# Side-chain changes in a minibinder against the transcriptional regulatory protein YycF

Target, YycF from Bacillota (possibly a single domain): MEIKIEGLFINPYKRTVIDKNDKHIYLTAKEFDLLYFLSSHKGQVFTKEQIYENVWGYDNAPDASNLSSFIRKLRLKIEPHPDNPRYIITVWGVGYKFSEK

Starting binder: DPDAVDEEEVEGALKQIDENEEGPNYDEDQVYMMKALIRRAKNRLKRILFYGEGASIKTIILIIKGIIKITIALIKYYLSLL

In silico complex, binder last:
């Protein structure tokens, strides 16, 4: 299902992300999977463990450094201001959510 | 606004610090976002004090408390790496 958020267009069939200026944002396979997972559940808060389970699967032991690295890389590619993000929101002490706006 | 910060974000960060007081184990993103929050909070405080942005006294106290406690938490974290 194609996802449209203010300033961001996500196509899971082409595995493409396009900004409001029609520029492609190039993501690795796991960066795309992470973005699509979160953006498919706007407003829902997920723990790091829940995100790992849904994006990397049950057989991958949790590796908190990998998720945090992916979150940061993804923010650098899609956020207008990665240190005050508007799409991928930190929920302090809990995890992350995708913005409803 | 790259420097926007609201009270809920500061309160959430303070709760996280309180929950990790015995053994600070922050991941790379948490450390980055803590530093970013300090910077944004300092900039908002500057706007309040010197540039006419309005805020309640409760909000000002919360912002100052946030800057202090988050800074201390980062210091404790970096010392734990030695």
């Amino acid at each position: 299902m194609e996802i449209k958020i203010e300033g961001l267009f996500i196509n899971p069939y082409k595995r493409t992300v396009i900004d409001k200026n029609d520029k492609h944002i190039y993501l690795t396979a796991k960066e795309f999977d992470l973005l699509y997972f979160l953006s498919s559940h706007k407003g829902q808060v997920f723990t790091k463990e829940q995100i790992y389970e849904n994006v990397w699967g049950y057989d991958n032991a949790p590796d908190a450094s990998n998720l945090s690295s992916f979150i940061r890389k993804l923010r650098l590619k899609i956020e207008p201001h990665p240190d005050n993000p508007r799409y991928i929101i930190t929920v302090w002490g809990v995890g992350y959510k995708f913005s409803e706006k | 606004d790259p420097d926007a910060v609201d009270e809920e974000e500061v309160e959430g960060a303070l709760k996280q610090i309180d929950e990790n007081e015995e053994g600070p184990n922050y991941d790379e993103d948490q450390v980055y976002m803590m530093k970013a929050l300090i910077r944004r909070a300092k900039n908002r405080l500057k706007r309040i004090l010197f540039y006419g942005e309005g805020a309640s006294i409760k909000t000002i106290i919360l912002i100052i408390k946030g800057i202090i406690k988050i800074t201390i938490a980062l210091i404790k974290y970096y010392l734990s790496l030695l």

All structures and changes in binding described here were computed, not measured.

## A13→V/M34→I

Binder residues A13, in helix 1, and M34, in helix 2, both lay against target W92. The change A13→V/M34→I weakened predicted affinity, and the starting design was retained. Both new side chains still met W92, but binder E9 lost contact with it and binder Q16 lost its hydrogen bond to the backbone of target G93. β-Branched residues may have fitted these helices poorly, although neither was tested alone.

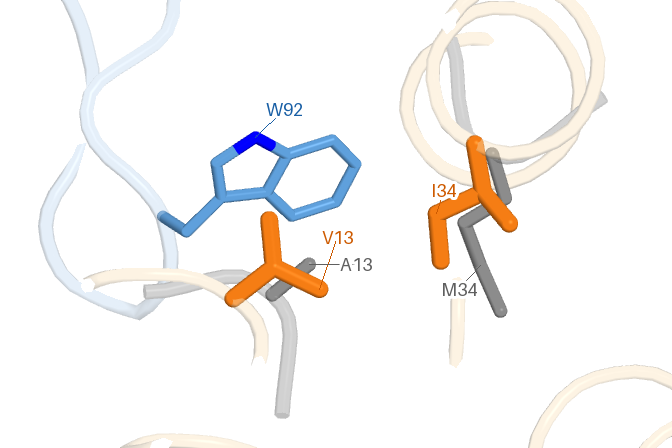
A13→V/M34→I beside target W92, with old side chains in gray, new ones in orange and target residues in blue. The close-ups each come from a single predicted structure, whose polar contacts are dashed; only those that persist from model to model count as bonds in the text.

## G12→M/A13→L

In binder helix 1, G12 only grazed target W92, while A13 rested on it. G12→M/A13→L made for a better predicted binder and was carried forward. M12 reached target V91, L13 lay against W92, and binder E9 gained a hydrogen bond to W92, though binder Q16 lost contact with target G93. The larger nonpolar side chains probably buried more of this hydrophobic patch, but their contributions were not separated.

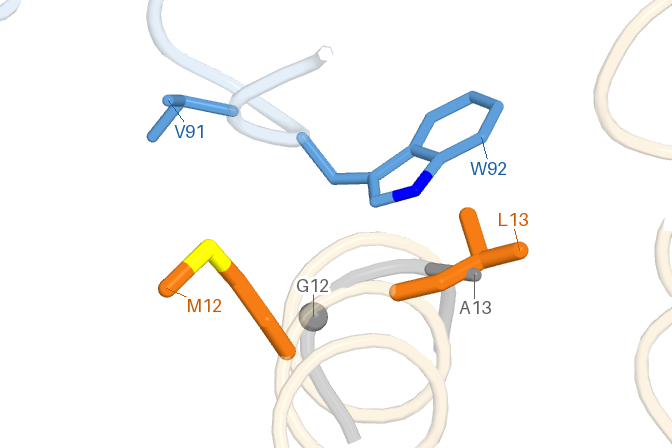
G12→M/A13→L with target V91 and W92.

## E9→F/A36→L

Binder E9 touched and hydrogen-bonded to target W92, and binder A36 sat against target D83. Under E9→F/A36→L, predicted binding was far worse than for the best design so far, and the mutant was dropped. It could not be placed reliably on the target. Phenylalanine cannot make the glutamate's hydrogen bond, and leucine may have crowded D83, but either explanation is conjecture.

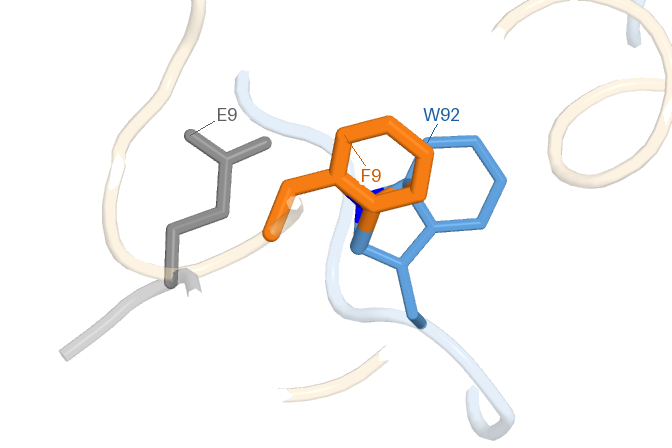
E9→F with target W92.

## E9→Q/L13→M

Binder E9 and L13, a helical turn apart, both contacted target W92. E9→Q/L13→M sharply weakened predicted affinity and was not kept. Q9 hydrogen-bonded to W92 and to the backbone of target T90, while M13 remained against W92. These contacts did not explain the loss, though flexible methionine may have matched the ring less well than leucine.

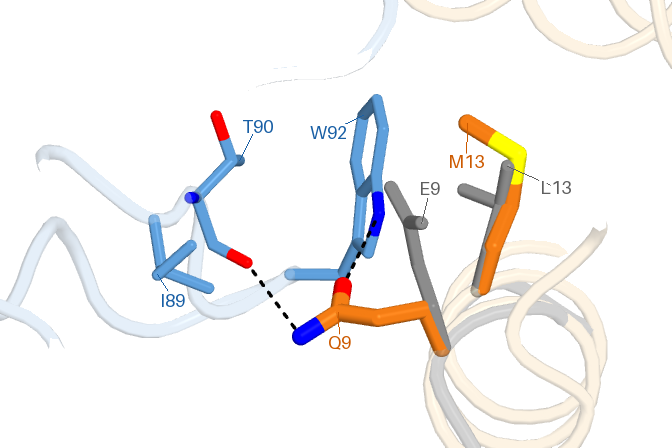
E9→Q/L13→M with target I89, T90 and W92.

## A4→S/Q16→Y

A4, in the binder's N-terminal loop, hydrogen-bonded through its backbone to target N84, and binder Q16 only brushed target W92 and G93. A4→S/Q16→Y made for a better binder in the prediction, and this became the best design so far. S4 kept the backbone bond and added a side-chain bond to N84, while Y16 settled against W92 and G93. The serine hydroxyl may have steadied the loop and the tyrosine ring covered more surface; either or both could account for the gain.

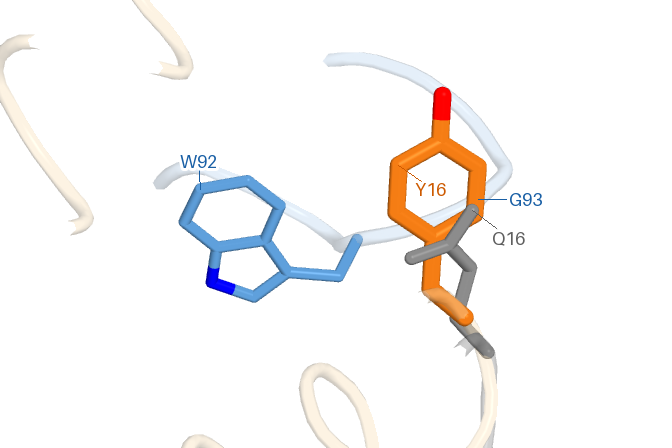
Q16→Y with target W92 and G93.

## D27→G

D27, in the loop before binder helix 2, formed a salt bridge with target K48 and touched target S68. Under D27→G, computed binding was worse, so the aspartate stayed. Glycine lost the salt bridge and scarcely reached S68. A new backbone hydrogen bond from binder D29 to S68 apparently did not make up for the missing charge or for a looser loop.

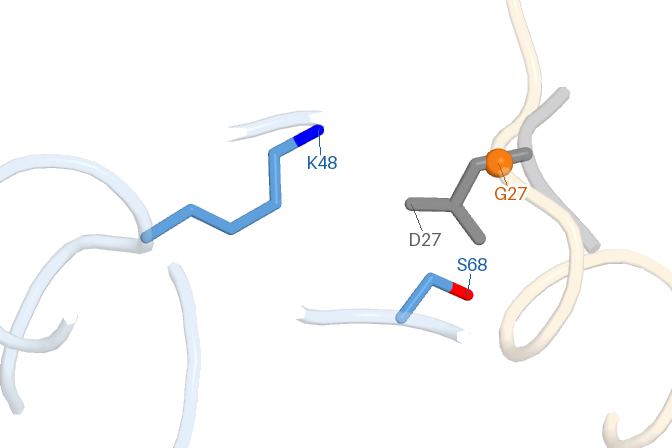
D27→G with target K48 and S68.

## E9→Q

In the best design so far, binder E9 hydrogen-bonded to target W92. E9→Q left predicted affinity about as it was and was not adopted. Q9 preserved that bond and added one to the backbone of target T90, while contacts between binder D1 and target N84, and binder D27 and target S68, lapsed. The charge at position 9 thus seemed dispensable. This pointed to L13→M as the likelier cause of the loss with E9→Q/L13→M, although the background had since changed.

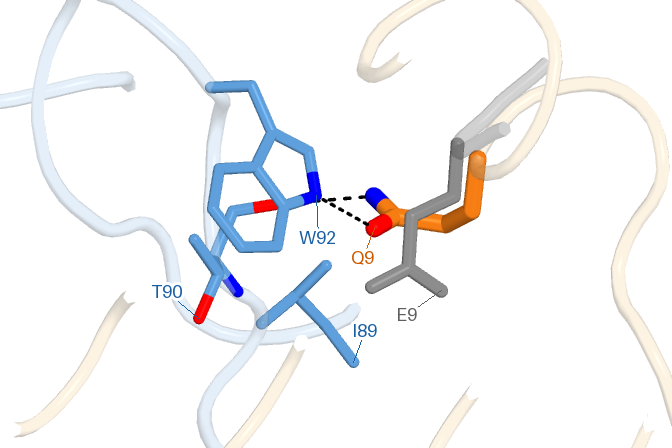
E9→Q with target I89, T90 and W92.

## Q30→I/R40→M

In binder helix 2, Q30 lay against target W92, and R40 hydrogen-bonded to target N84 and the backbone of target D83. Q30→I/R40→M made for a far worse predicted binder and was discarded. No dependable bound arrangement emerged. Methionine lacks arginine's hydrogen-bond donors, which may have released the target loop, but isoleucine at position 30 could also have contributed.

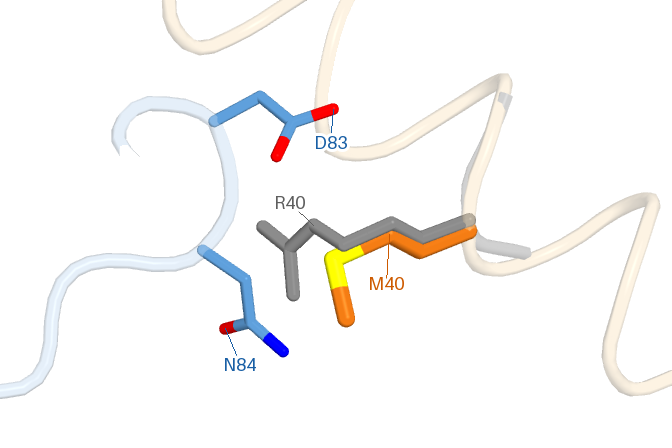
R40→M laid onto the earlier design's pose, with target D83 and N84.

## E9→P/R39→T

Binder E9 hydrogen-bonded to target W92, and binder R39 formed a salt bridge with target D83. Under E9→P/R39→T, modelled binding was much worse, and neither change was kept. P9 hardly touched W92, and T39 had no lasting contact with the target. Both lost interactions may have mattered, and proline may also have distorted helix 1.

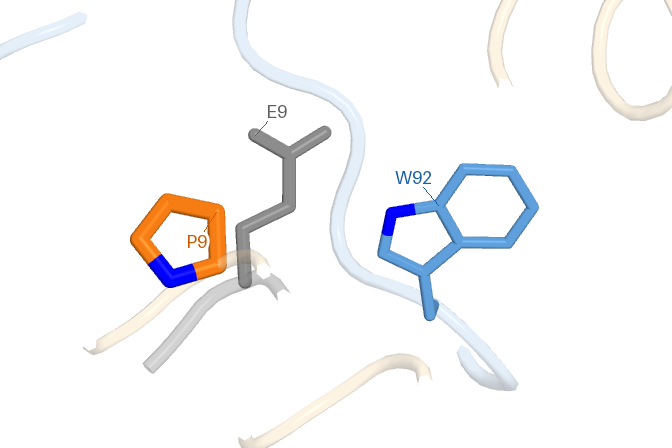
E9→P with target W92.

## Y16→N/D29→W

Binder Y16 covered target W92 and G93. Binder D29 lay against target S68 and Y96, hydrogen-bonding to Y96 and forming a salt bridge with target R75. Y16→N/D29→W greatly weakened predicted affinity and was set aside. The mutant's position on the target was uncertain. A bulky indole was probably ill suited to the aspartate's polar site, and asparagine offered less surface than tyrosine.

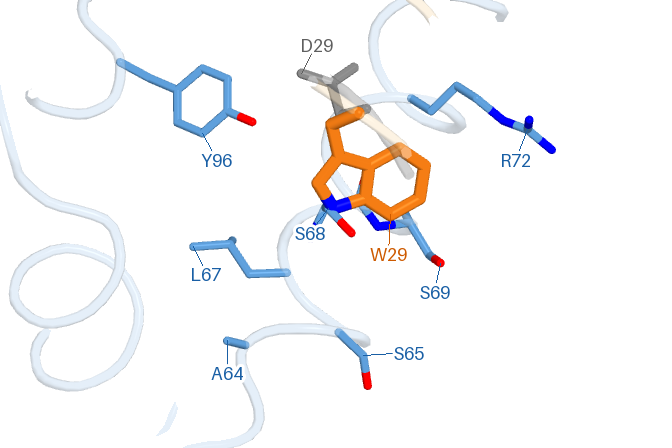
D29→W laid onto the earlier design's pose, with target residues including S68, R72 and Y96.

## L13→A/D29→A

Binder L13 rested on target W92, while binder D29 engaged target S68, R75 and Y96. L13→A/D29→A made for a much poorer predicted binder and was not pursued. No reliable complex was obtained. The truncations presumably cost both nonpolar cover on W92 and the charge pairing with R75, in unknown proportions.

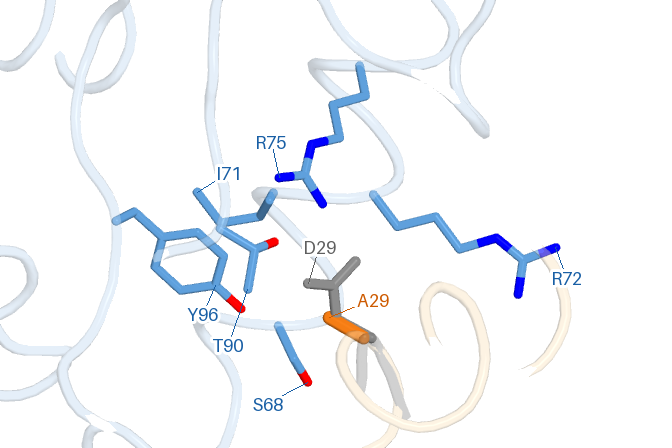
D29→A with target S68, I71, R72, R75, T90 and Y96.

## D3→E/D29→H

Binder D3 only skimmed target N84, and binder D29 bonded to target R75 and Y96. Under D3→E/D29→H, predicted binding was far worse, so the best design so far stood. E3 made no steady contact. H29 touched target S68 and R72 and hydrogen-bonded to R75, but the salt bridge and the bond to Y96 were gone, as was the bridge from binder D27 to target K48. Loss of the carboxylate at position 29 was a plausible cause, though it was not isolated.

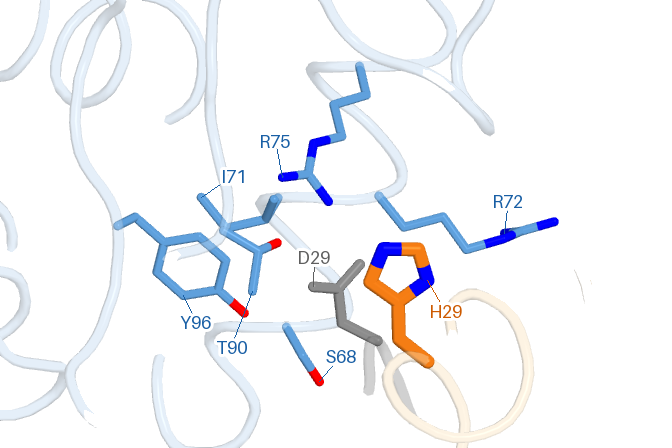
D29→H with target S68, I71, R72, R75, T90 and Y96.

## Q30→E

Binder Q30, early in helix 2, lay against target W92. Q30→E improved predicted affinity and was carried forward. E30 kept the W92 contact and added a salt bridge with target K48, which also paired with binder D27. Because glutamate and glutamine have nearly the same shape, the gain most likely came from placing a negative charge beside the lysine.

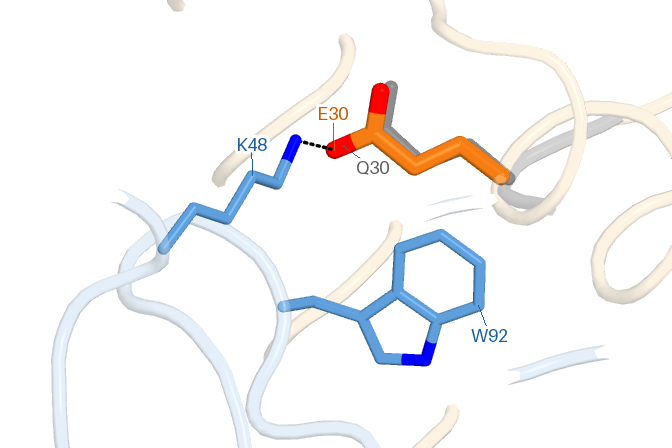
Q30→E with target K48 and W92.

## P2→N

P2, in the binder's N-terminal loop, touched target H81 and hydrogen-bonded through its backbone to target N84. P2→N made for an essentially unchanged predicted binder, and proline was retained. N2 reproduced both contacts, although binder S4 lost its backbone bond to N84. The identity of this side chain appeared to matter little, perhaps because the hydrogen bond came from the main chain.

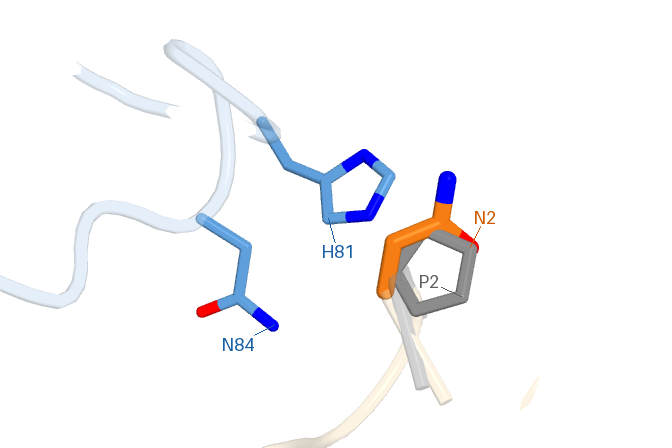
P2→N with target H81 and N84.

## L13→F

Binder L13 sat against target W92. Under L13→F, computed binding was far worse, and leucine stayed. F13 still contacted W92, but packing was lost between binder E9 and W92, binder M12 and target V91, and binder D27 and target S68. The larger, rigid ring probably pushed neighbouring residues off the target, suggesting that shape mattered here as well as hydrophobicity.

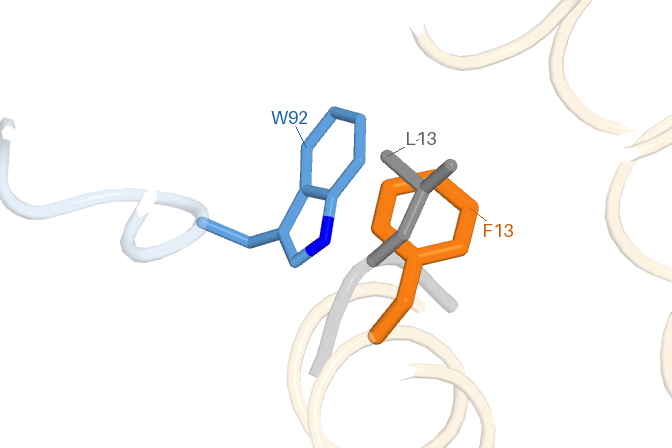
L13→F with target W92.

## K35→T/A41→L

Neither K35 nor A41, both in binder helix 2, made persistent contact with the target. K35→T/A41→L weakened predicted affinity and was dropped. The new residues also stayed clear of the target, and only the backbone hydrogen bond from binder D1 to target N84 disappeared. The contacts explained little; an effect on the binder's own fold was possible.

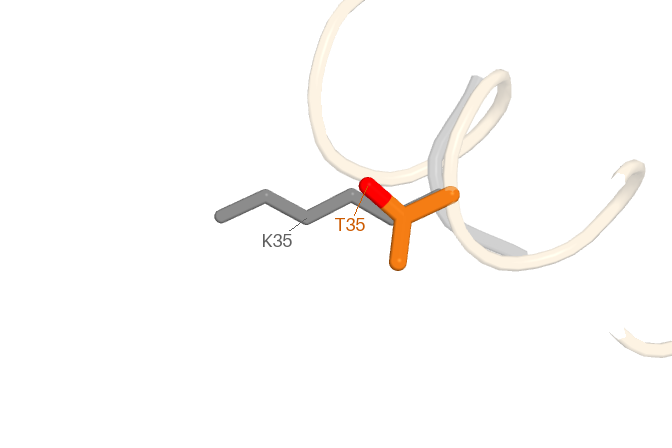
K35→T, with no target residue near enough to be drawn.

## D29→E

Binder D29 touched target S68, paired with target R75 and hydrogen-bonded to target Y96. D29→E made for a binder of about the same predicted strength and was not adopted. E29 preserved these interactions, packed against target I71 and Y96, and added a hydrogen bond to target T90. The carboxylate seemed to be what counted, with the added contacts perhaps offset by the cost of ordering a longer side chain.

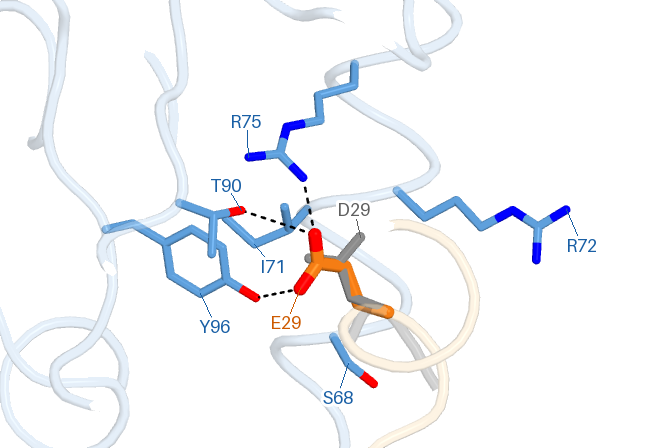
D29→E with target S68, I71, R72, R75, T90 and Y96.

## D29→P

Near the start of binder helix 2, D29 bonded to target R75 and Y96. Under D29→P, predicted binding was much worse, and the mutant was discarded. Its bound geometry could not be established. Proline can form neither side-chain interaction and may also have altered the backbone. The result agreed with the large losses in every other mutant lacking an acid here.

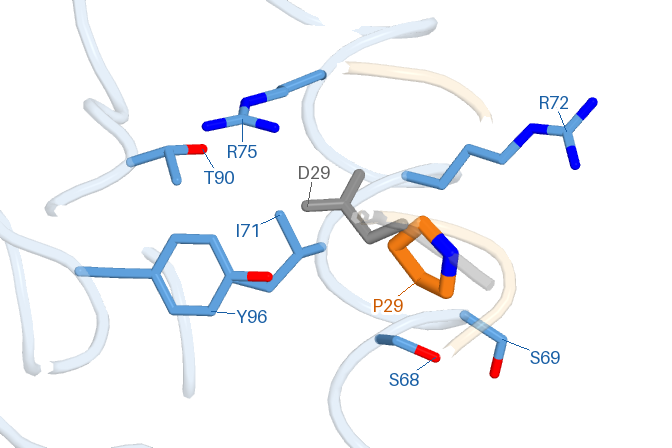
D29→P laid onto the earlier design's pose, with target residues including S68, R75 and Y96.

## M12→A/E30→L

Binder M12 lay against target V91, and binder E30 touched target W92 while pairing with target K48. M12→A/E30→L severely weakened predicted affinity and was not kept. A12 lost V91 and only grazed W92, L30 stayed on W92 without the salt bridge, and binder E9 lost its hydrogen bond to W92. Reduced nonpolar burial and the missing charge may both have contributed.

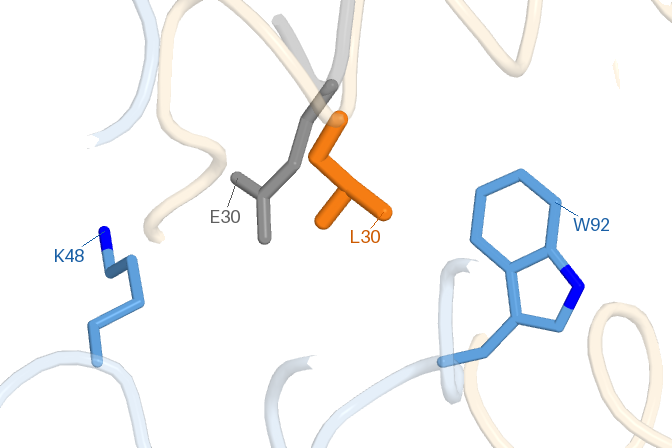
E30→L with target K48 and W92.

## A4→S/G12→M/A13→L/Q16→Y/Q30→E

The best design overall combined these changes and was predicted to bind far better than the starting binder, with a confidently modelled interface.

Final binder: DPDSVDEEEVEMLLKYIDENEEGPNYDEDEVYMMKALIRRAKNRLKRILFYGEGASIKTIILIIKGIIKITIALIKYYLSLL

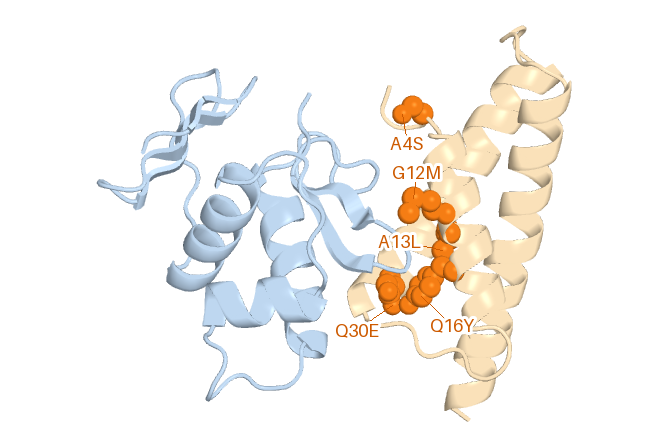
The final complex, with the target in pale blue, the binder in pale orange and the side chains that differ from the start as orange spheres.

The predictions favored a close-fitting, largely nonpolar surface around target V91, W92 and G93, supplied by binder M12, L13, Y16, M33 and M34. Leucine suited position 13: phenylalanine was strongly disfavored, and methionine probably so. At the edge of this patch, binder position 9 accepted either glutamate or glutamine as a hydrogen-bond partner for W92.

They also favored acidic side chains facing the target's basic residues, with binder D27 and E30 at target K48, and aspartate or glutamate at binder position 29 for target R75 and Y96. The target loop bearing D83 and N84 was held by binder R39, R40, S4 and the N-terminal backbone, although those side chains were changed only alongside others.

The changes to avoid, by these predictions, were removing the acid at binder position 27 or 29 and placing an aromatic ring at 13. On the weaker evidence of paired changes, the same applied to shortening M12, making position 9 or 30 nonpolar, and replacing R39 or R40 with an uncharged residue.